The target is a nucleotidyltransferase family protein from cf. Phormidesmis sp. LEGE 11477.

Target sequence: MIHQPTSQSDQSHQLARSLDRQFVLDRIQANSNTLQTFNIQSLELFGSVARDEAALSSDLDFLVEFKGPATLRGYMGLKSFLEDLFGCSVDLVSRKKLKPIIRDSVLKEAIRVA

Starting binder sequence: SNLMNSLIDDIDNLIVKQVALLVDKYSEKEIVKMLLKKIRELVREYGISASGIPFKVVADFIKEQIEADRQ

Backbone model:
């Protein structure tokens, strides 16, 4: 019977430290070496977390552009890495595939994190 | 996991091989529909949850393969 059945006691102590924008930025920077292995041209945060409007159960939304052709393995690998890193669902959207109807609003709020 | 990586490899191989066989005979929409059906069956055979597979993204990879084969 263990007191900390989830990830970290640090996370259970910090009720206000859910998925705010600065936490995401700091976490990505702390893992920049691993992130570089995914051959990313850019990674941007958007959606409710980028707007600092996230609920505790919010998904994370990222835009990605790869330096070379996107591959299914590269996509799934990056998605899984980010999900493990933040402990929540990650929506990973190709920057090149943004639908025109939402492109302006998404890019206005997007914040480059890598 | 080794199982997910094997599934992804099998999906990639399926797309390359089937598009090559179908590209001269069927429209893009038909090929995407046919291959997504086969891929859902493959995912089921692996026992992996369909909710973990981004089928919209898989469809994009199918379309890219079709475009490449037609060029």
């Amino acid at each position: 019977m263990i007191h900390q059945p989830t990830s970290q006691s640090d996370q259970s102590h910090q009720l206000a430290r859910s998925l705010d924008r600065q936490f995401v930025l700091d976490r990505i920077q702390a893992n920049s070496n691993t992130l570089q292995t995914f051959n990313i041209q850019s990674l941007e945060l958007f959606g409710s977390v980028a707007r600092d409007e996230a609920a505790l159960s919010s998904d994370l939304d990222f835009l990605v552009e790869f330096k070379g052709p996107a591959t299914l393995r590269g996509y799934m690998g990056l998605k899984s890495f980010l999900e493990d890193l933040f402990g929540c669902s990650v929506d990973l959207v190709s920057r090149k595939k943004l639908k025109p109807i939402i492109r302006d609003s998404v890019l206005k709020e997007a914040i480059r994190v890598a | 996991s080794n199982l997910m990586n094997s599934l992804i490899d099998d999906i990639d191989n399926l797309i390359v091989k089937q598009v090559a066989l179908l590209v001269d005979k069927y429209s893009e929409k038909e090929i995407v529909k046919m291959l997504l059906k086969k891929i859902r069956e493959l995912v089921r055979e692996y026992g992996i949850s369909a909710s973990g597979i981004p089928f919209k993204v898989v469809a994009d990879f199918i379309k890219e393969q079709i475009e490449a084969d037609r060029q």

All structures and binding effects described here are computed predictions rather than measurements.

## Variant 1: D12E and E64Q

The binder mutations D12E and E64Q have a negative predicted effect, and the model cannot place the variant on the target with confidence. In the starting design, D12 on helix 1 only grazes target L72, while E64 on helix 3 forms a salt bridge with target K97. Glutamate lengthens the first side chain, and glutamine removes the charge from the second. Either could be responsible. The starting sequence remains the working design.

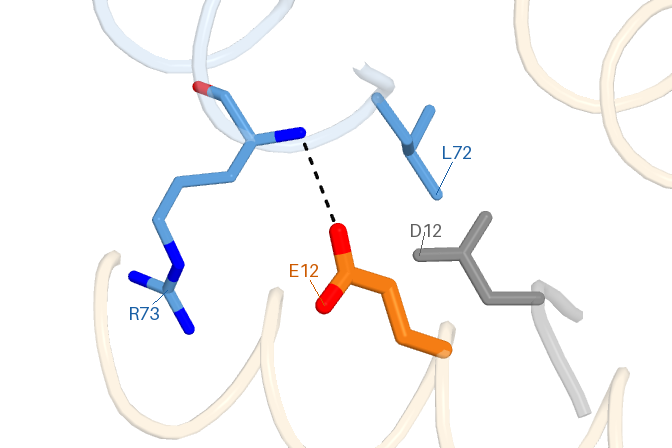
D12E beside target L72 and R73, with the old side chain in gray, the new one in orange and the target's residues in blue. These views use one predicted model apiece and draw its polar contacts as dashes; the discussion ignores those that don't recur across predictions.

## Variant 2: F61Y

With F61Y, the modelled interaction gets weaker. F61, on binder helix 3, rests against target A70, T71 and L72, where a loop runs into a helix. Tyrosine keeps the ring but adds a hydroxyl, which may find neither room nor a hydrogen-bond partner there. No reliable pose is available to check this, and F61 is retained.

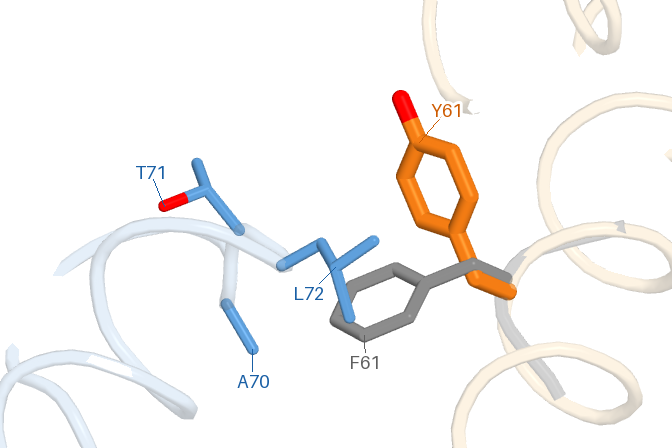
F61Y laid onto the earlier design's pose, with target A70, T71 and L72.

## Variant 3: E64N

E64N makes the binder less likely to bind, by the model, and leaves its position uncertain. Asparagine is shorter than glutamate and neutral, so it cannot reproduce the salt bridge with target K97. This suggests that a negative charge is useful near that lysine. The working design keeps E64.

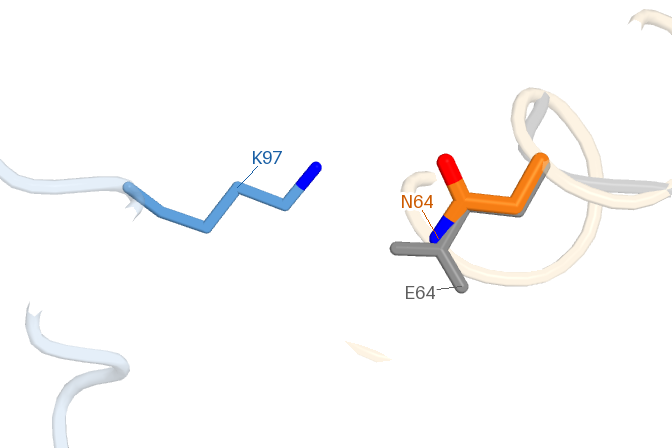
E64N superimposed on the earlier design's pose, next to target K97.

## Variant 4: N5E and P54V

When N5E is combined with P54V, the modelled interface deteriorates sharply and no dependable complex emerges. N5, on binder helix 1, lies against target R73, and the binder's loop residue P54 packs against target Y75 and M76. A glutamate might be expected to suit the arginine, whereas valine gives up the ring with which proline constrains the backbone. The two effects cannot be separated, and both mutations are discarded.

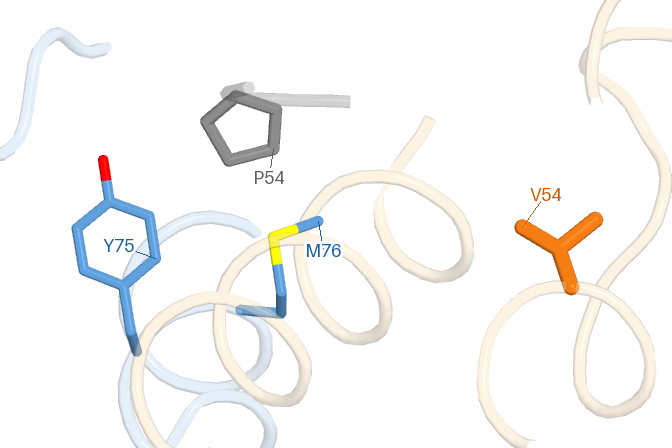
P54V placed on the earlier design's pose, with target Y75 and M76.

## Variant 5: I11L

The predicted effect of I11L is negative. I11, on binder helix 1, makes a hydrophobic contact with target L72. Leucine has the same size and a similar nonpolar character but branches one carbon farther from the backbone, so the fit here may depend on shape. The variant's placement is too uncertain to confirm this, and isoleucine stays.

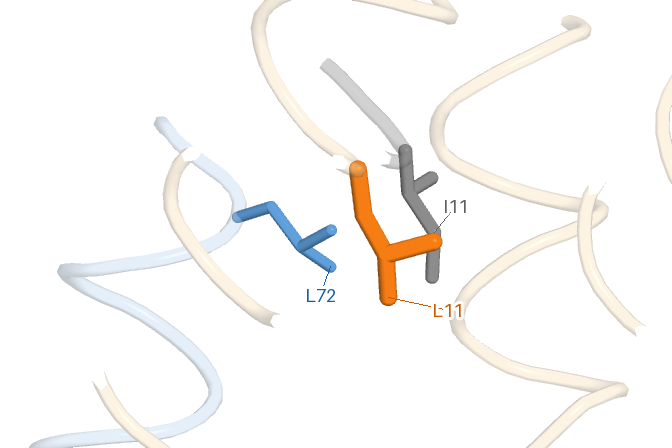
I11L and the neighboring target residue L72.

## Variant 6: N5Q and Q65R

With N5Q and Q65R, the modelled interaction gets stronger. Q5 lies against target R73, as the asparagine did. On binder helix 3, Q65 had no consistent contact with the target, and R65 only brushes target P69.

The clearer changes occur elsewhere. Binder D12 now nestles against target T71 and L72 and hydrogen-bonds to the backbone of L72, while binder E64 loses its salt bridge with target K97. A small adjustment in how the binder sits may underlie the gain, but neither mutation can be credited alone. This variant becomes the working design.

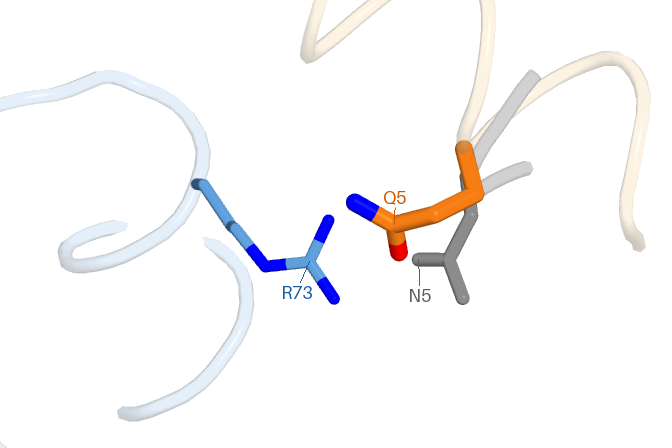
N5Q alongside target R73.

## Variant 7: D9N and D12F

D9N together with D12F has a strongly negative predicted effect. In the working design, binder D9 forms a salt bridge with target R73, and binder D12 hydrogen-bonds to the backbone of target L72 and R73. These residues lie at the start of a helix, where exposed backbone NH groups typically welcome a carboxylate. Asparagine removes the charge at position 9, and phenylalanine puts a bulky ring with no hydrogen-bond acceptor at position 12. Either loss could explain why the model finds no convincing pose, and the pair is dropped.

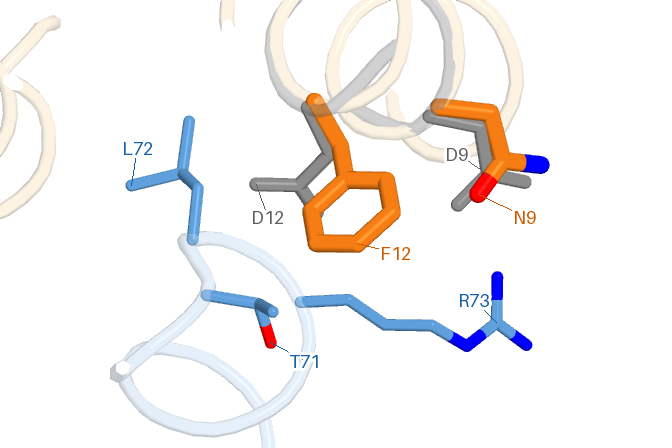
D12F and D9N laid onto the earlier design's pose, with target T71, L72 and R73.

## Variant 8: Q5Y and D12M

The variant carrying Q5Y and D12M is much less likely to bind, by the model. Its pose shifts, and Y5 only skims target G77 and F81, whereas Q5 lay against target R73. M12 still touches target L72 but loses the aspartate's backbone hydrogen bonds and its contact with target T71.

Binder I8, I11 and P54 all lose their packing against target L72. In exchange, P54 meets target Y75, the backbone of binder G52 hydrogen-bonds to target K79, and binder D60 forms a salt bridge with target K97. These contacts apparently do not make up for the looser hold on L72. Neither mutation is kept.

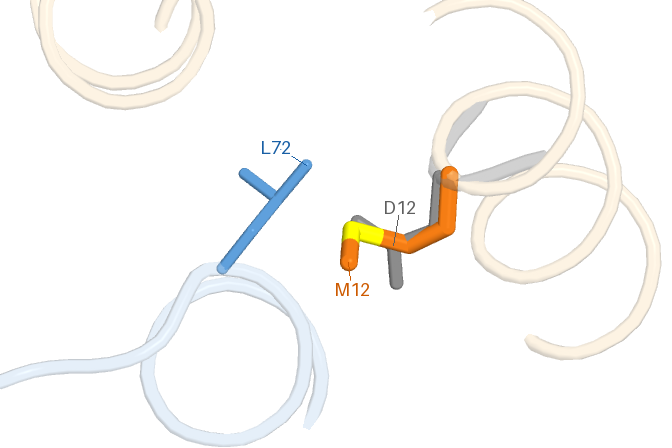
D12M near target L72, with the old binder laid onto the new pose.

## Variant 9: E64D

E64D leaves the modelled interaction essentially unchanged. In the working design, E64 hydrogen-bonds to the backbone of target A70, and the shorter aspartate instead forms a salt bridge with target K97. Meanwhile, binder D12 loses its contact with target T71 and its hydrogen bonds to the backbone of target L72 and R73. The gain and losses may offset each other. Compared with E64N on the starting design, the result suggests that charge matters more than length at this position. With no advantage to the change, E64 stays.

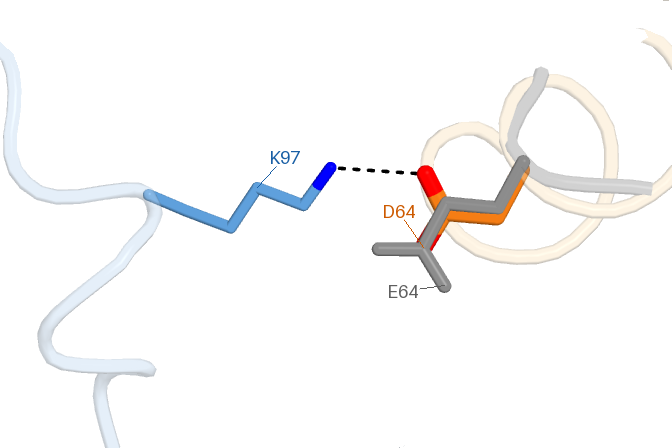
E64D and target K97, with the old binder laid onto the new pose.

## Variant 10: V57L and K63D

The modelled interface deteriorates markedly with V57L and K63D, both on binder helix 3. V57 packs against target Y75, and K63 only just reaches target K97. Leucine may crowd the tyrosine. Aspartate could in principle attract the lysine, but it also favors helices less and alters the binder's own charge pattern. Without a trustworthy pose the cause remains open, and the working design is unchanged.

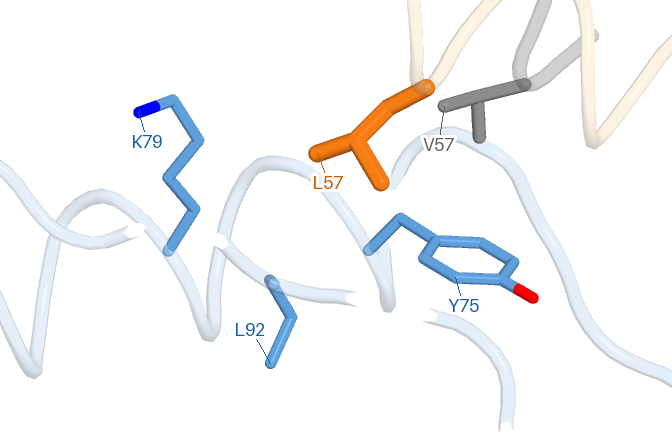
V57L with target Y75, K79 and L92.

## Variant 11: P54F

With P54F, the modelled interaction gets much weaker and the binder has no well-defined position. In the working design, this loop proline packs against target L72. Phenylalanine is hydrophobic, but it is far larger and leaves the backbone freer, so it may disturb the local fit or the shape of the loop. Proline is retained.

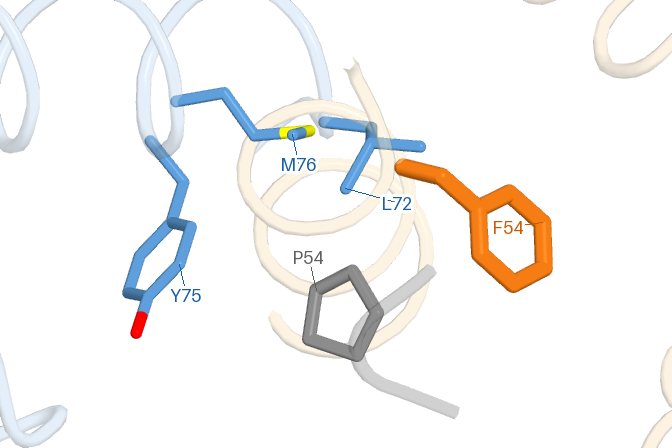
P54F superimposed on the earlier design's pose, with target L72, Y75 and M76.

## Variant 12: P54I and V57A

For P54I with V57A, the predicted effect is strongly negative. The original binder residues contact neighboring hydrophobic side chains, P54 meeting target L72 and V57 meeting target Y75. Isoleucine removes the loop's proline constraint, while alanine offers less surface to the tyrosine. The model settles on no reliable arrangement, and this variant cannot show how much each mutation costs. Both are discarded.

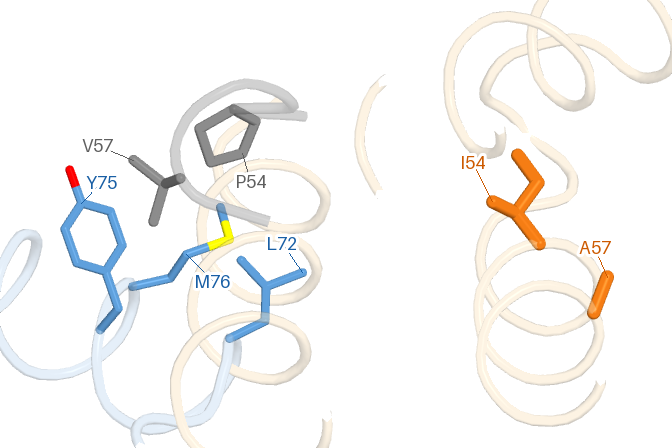
P54I and V57A placed on the earlier design's pose, with target L72, Y75 and M76.

## Variant 13: D12N and E64I

D12N and E64I make the design less likely to bind, by the model. N12 preserves the packing against target T71 and L72 and the hydrogen bond to the L72 backbone, but loses the bond to the backbone of target R73. I64 cannot hydrogen-bond to target A70 and instead lies against target Y75 and S94.

Elsewhere, binder V57 and E67 gain contacts with target K79 and K97, respectively, while binder P54 and V58 lose theirs with target L72. Removing the acidic groups and loosening the packing around L72 could both contribute. The variant is set aside.

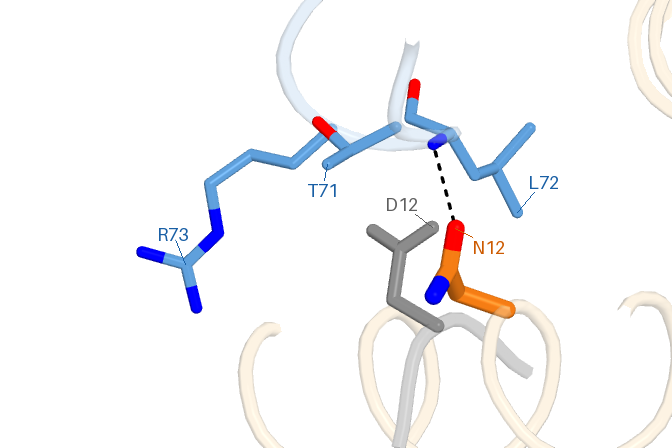
D12N with target T71, L72 and R73.

## Variant 14: Q5D and D12E

With Q5D and D12E, the modelled interaction gets far weaker, and no credible pose is found. Q5 lay against target R73, while D12 packed against target T71 and L72 and hydrogen-bonded to the adjacent backbone. The mutations add a negative charge near the arginine and keep the charge at position 12, so charge complementarity alone seems insufficient here. Side-chain length may matter at either site. Neither mutation is carried forward.

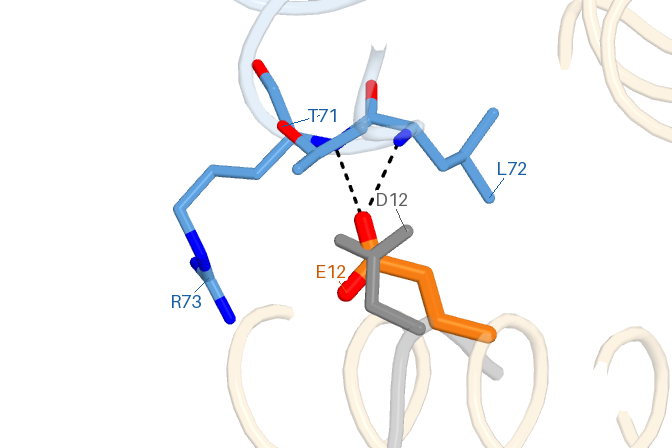
D12E, one of the variant's mutations, with target T71, L72 and R73.

## Variant 15: D12E

D12E by itself has a large negative predicted effect. Glutamate still hydrogen-bonds to the backbone of target L72 and R73 and packs against L72, but the contact with target T71 disappears. Binder P54 also loses target L72, while binder E64 regains its salt bridge with target K97.

These modest changes do not fully explain so large a drop. One possibility is that the extra methylene forces the binder to sit less snugly. This mutation could also account for much of the loss in variants 1 and 14. D12 is retained.

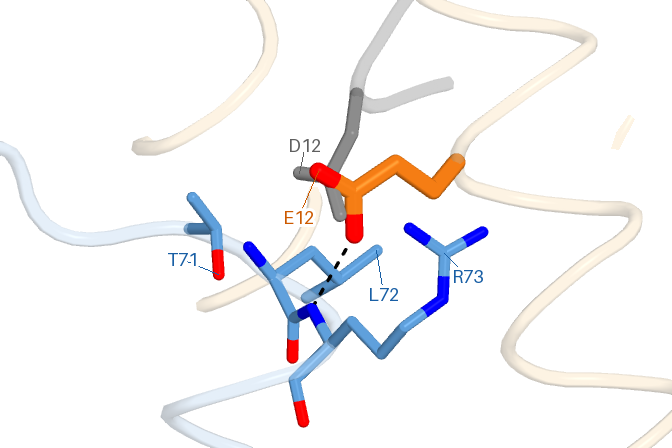
The single mutation D12E beside target T71, L72 and R73.

## Variant 16: V43T and G52L

The modelled interface improves with V43T and G52L. Position 43, on binder helix 2, makes no lasting contact with the target as either valine or threonine. In the binder's loop, L52 only grazes target M76, as the glycine did. The contacts therefore do not explain the gain. Replacing glycine may restrict the loop's flexibility, but the mutations are not tested separately. Both enter the working design.

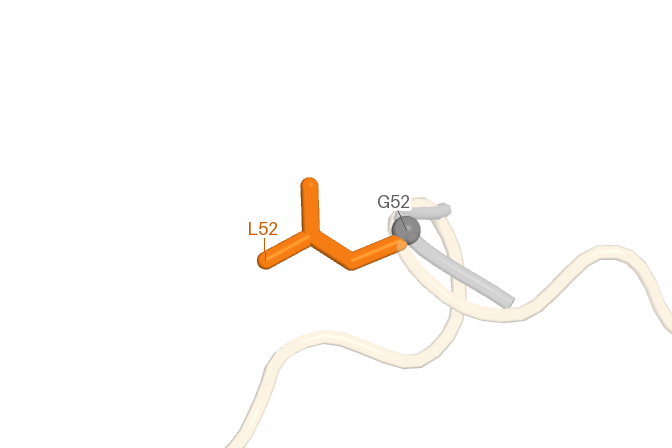
G52L, with no target residue close enough to be drawn.

## Variant 17: F61I

F61I makes the binder more likely to bind, by the model. Isoleucine keeps the phenylalanine's contacts with target A70, T71 and L72 and gives up the one with target Y75. Together with the result for F61Y, this suggests that the site suits a compact, nonpolar side chain better than an aromatic ring. The mutation is added to the working design.

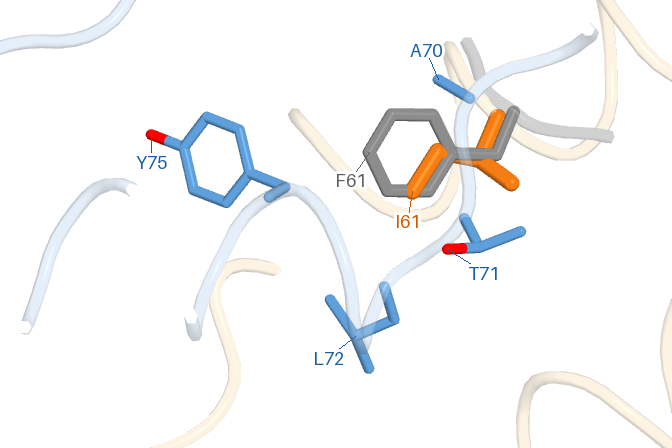
F61I with target A70, T71, L72 and Y75.

## Variant 18: P54I

With P54I alone, the modelled interface deteriorates severely. The proline packs against target L72 and M76 in the working design, whereas the isoleucine variant cannot be placed with confidence. Valine, phenylalanine and isoleucine at this position all accompany large predicted losses, the latter two as single mutations. Hydrophobicity thus appears insufficient, and proline's compact ring or backbone constraint is probably what counts. P54 stays.

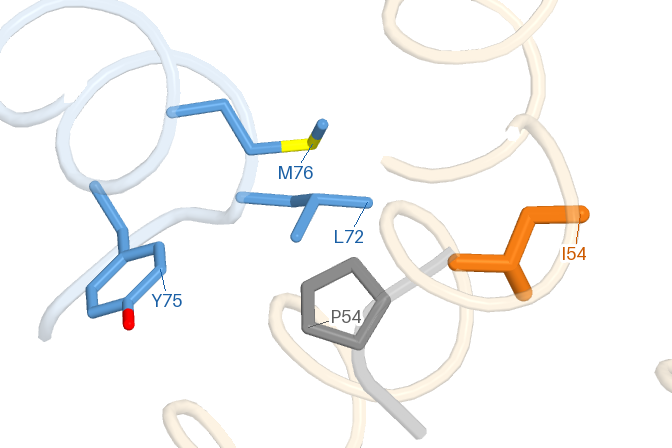
P54I laid onto the earlier design's pose, with target L72, Y75 and M76.

## The resulting design

The best design overall is variant 17, which carries N5Q, V43T, G52L, F61I and Q65R. Its modelled interaction is much stronger than that of the starting design, and its interface is predicted with confidence.

Final binder sequence: SNLMQSLIDDIDNLIVKQVALLVDKYSEKEIVKMLLKKIRELTREYGISASLIPFKVVADIIKERIEADRQ

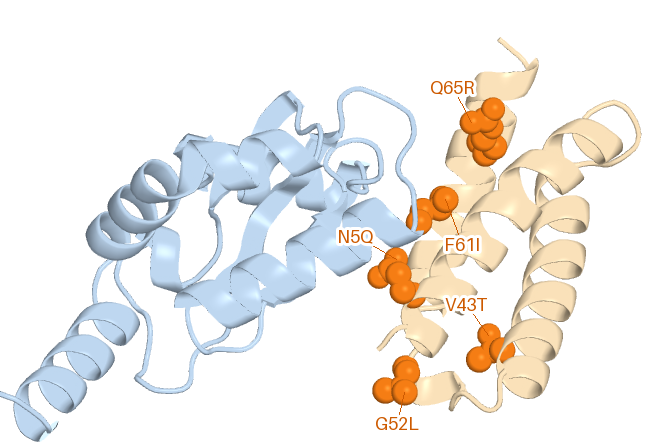
The whole final complex, with the target in pale blue, the binder in pale orange and the side chains that differ from the start as orange spheres.

## What the predictions favor for this target

The predictions favor a close hydrophobic fit around target L72, supplied by binder I8, I11, P54, V58 and I61. Binder I8 and P54 also meet target M76, and V57 rests against target Y75. Shape appears to matter, with isoleucine preferred over leucine at position 11 and over phenylalanine at 61, and proline preferred at 54.

Beside this patch, the model favors a short acidic side chain at binder position 12, where aspartate hydrogen-bonds to the backbone of target L72 and R73. Binder D9 forms a salt bridge with R73 and Q5 lies against it, although neither position is tested alone. On helix 3, acidic residues face the target's lysines. E64 pairs with K96 and hydrogen-bonds to the backbone of A70, while D60 touches K97 and E67 forms a salt bridge with it.

The predictions argue against replacing P54 with other hydrophobic residues, lengthening D12, introducing tyrosine at position 61 or removing the charge at 64. They also disfavor variants that gain peripheral contacts while loosening the packing around target L72.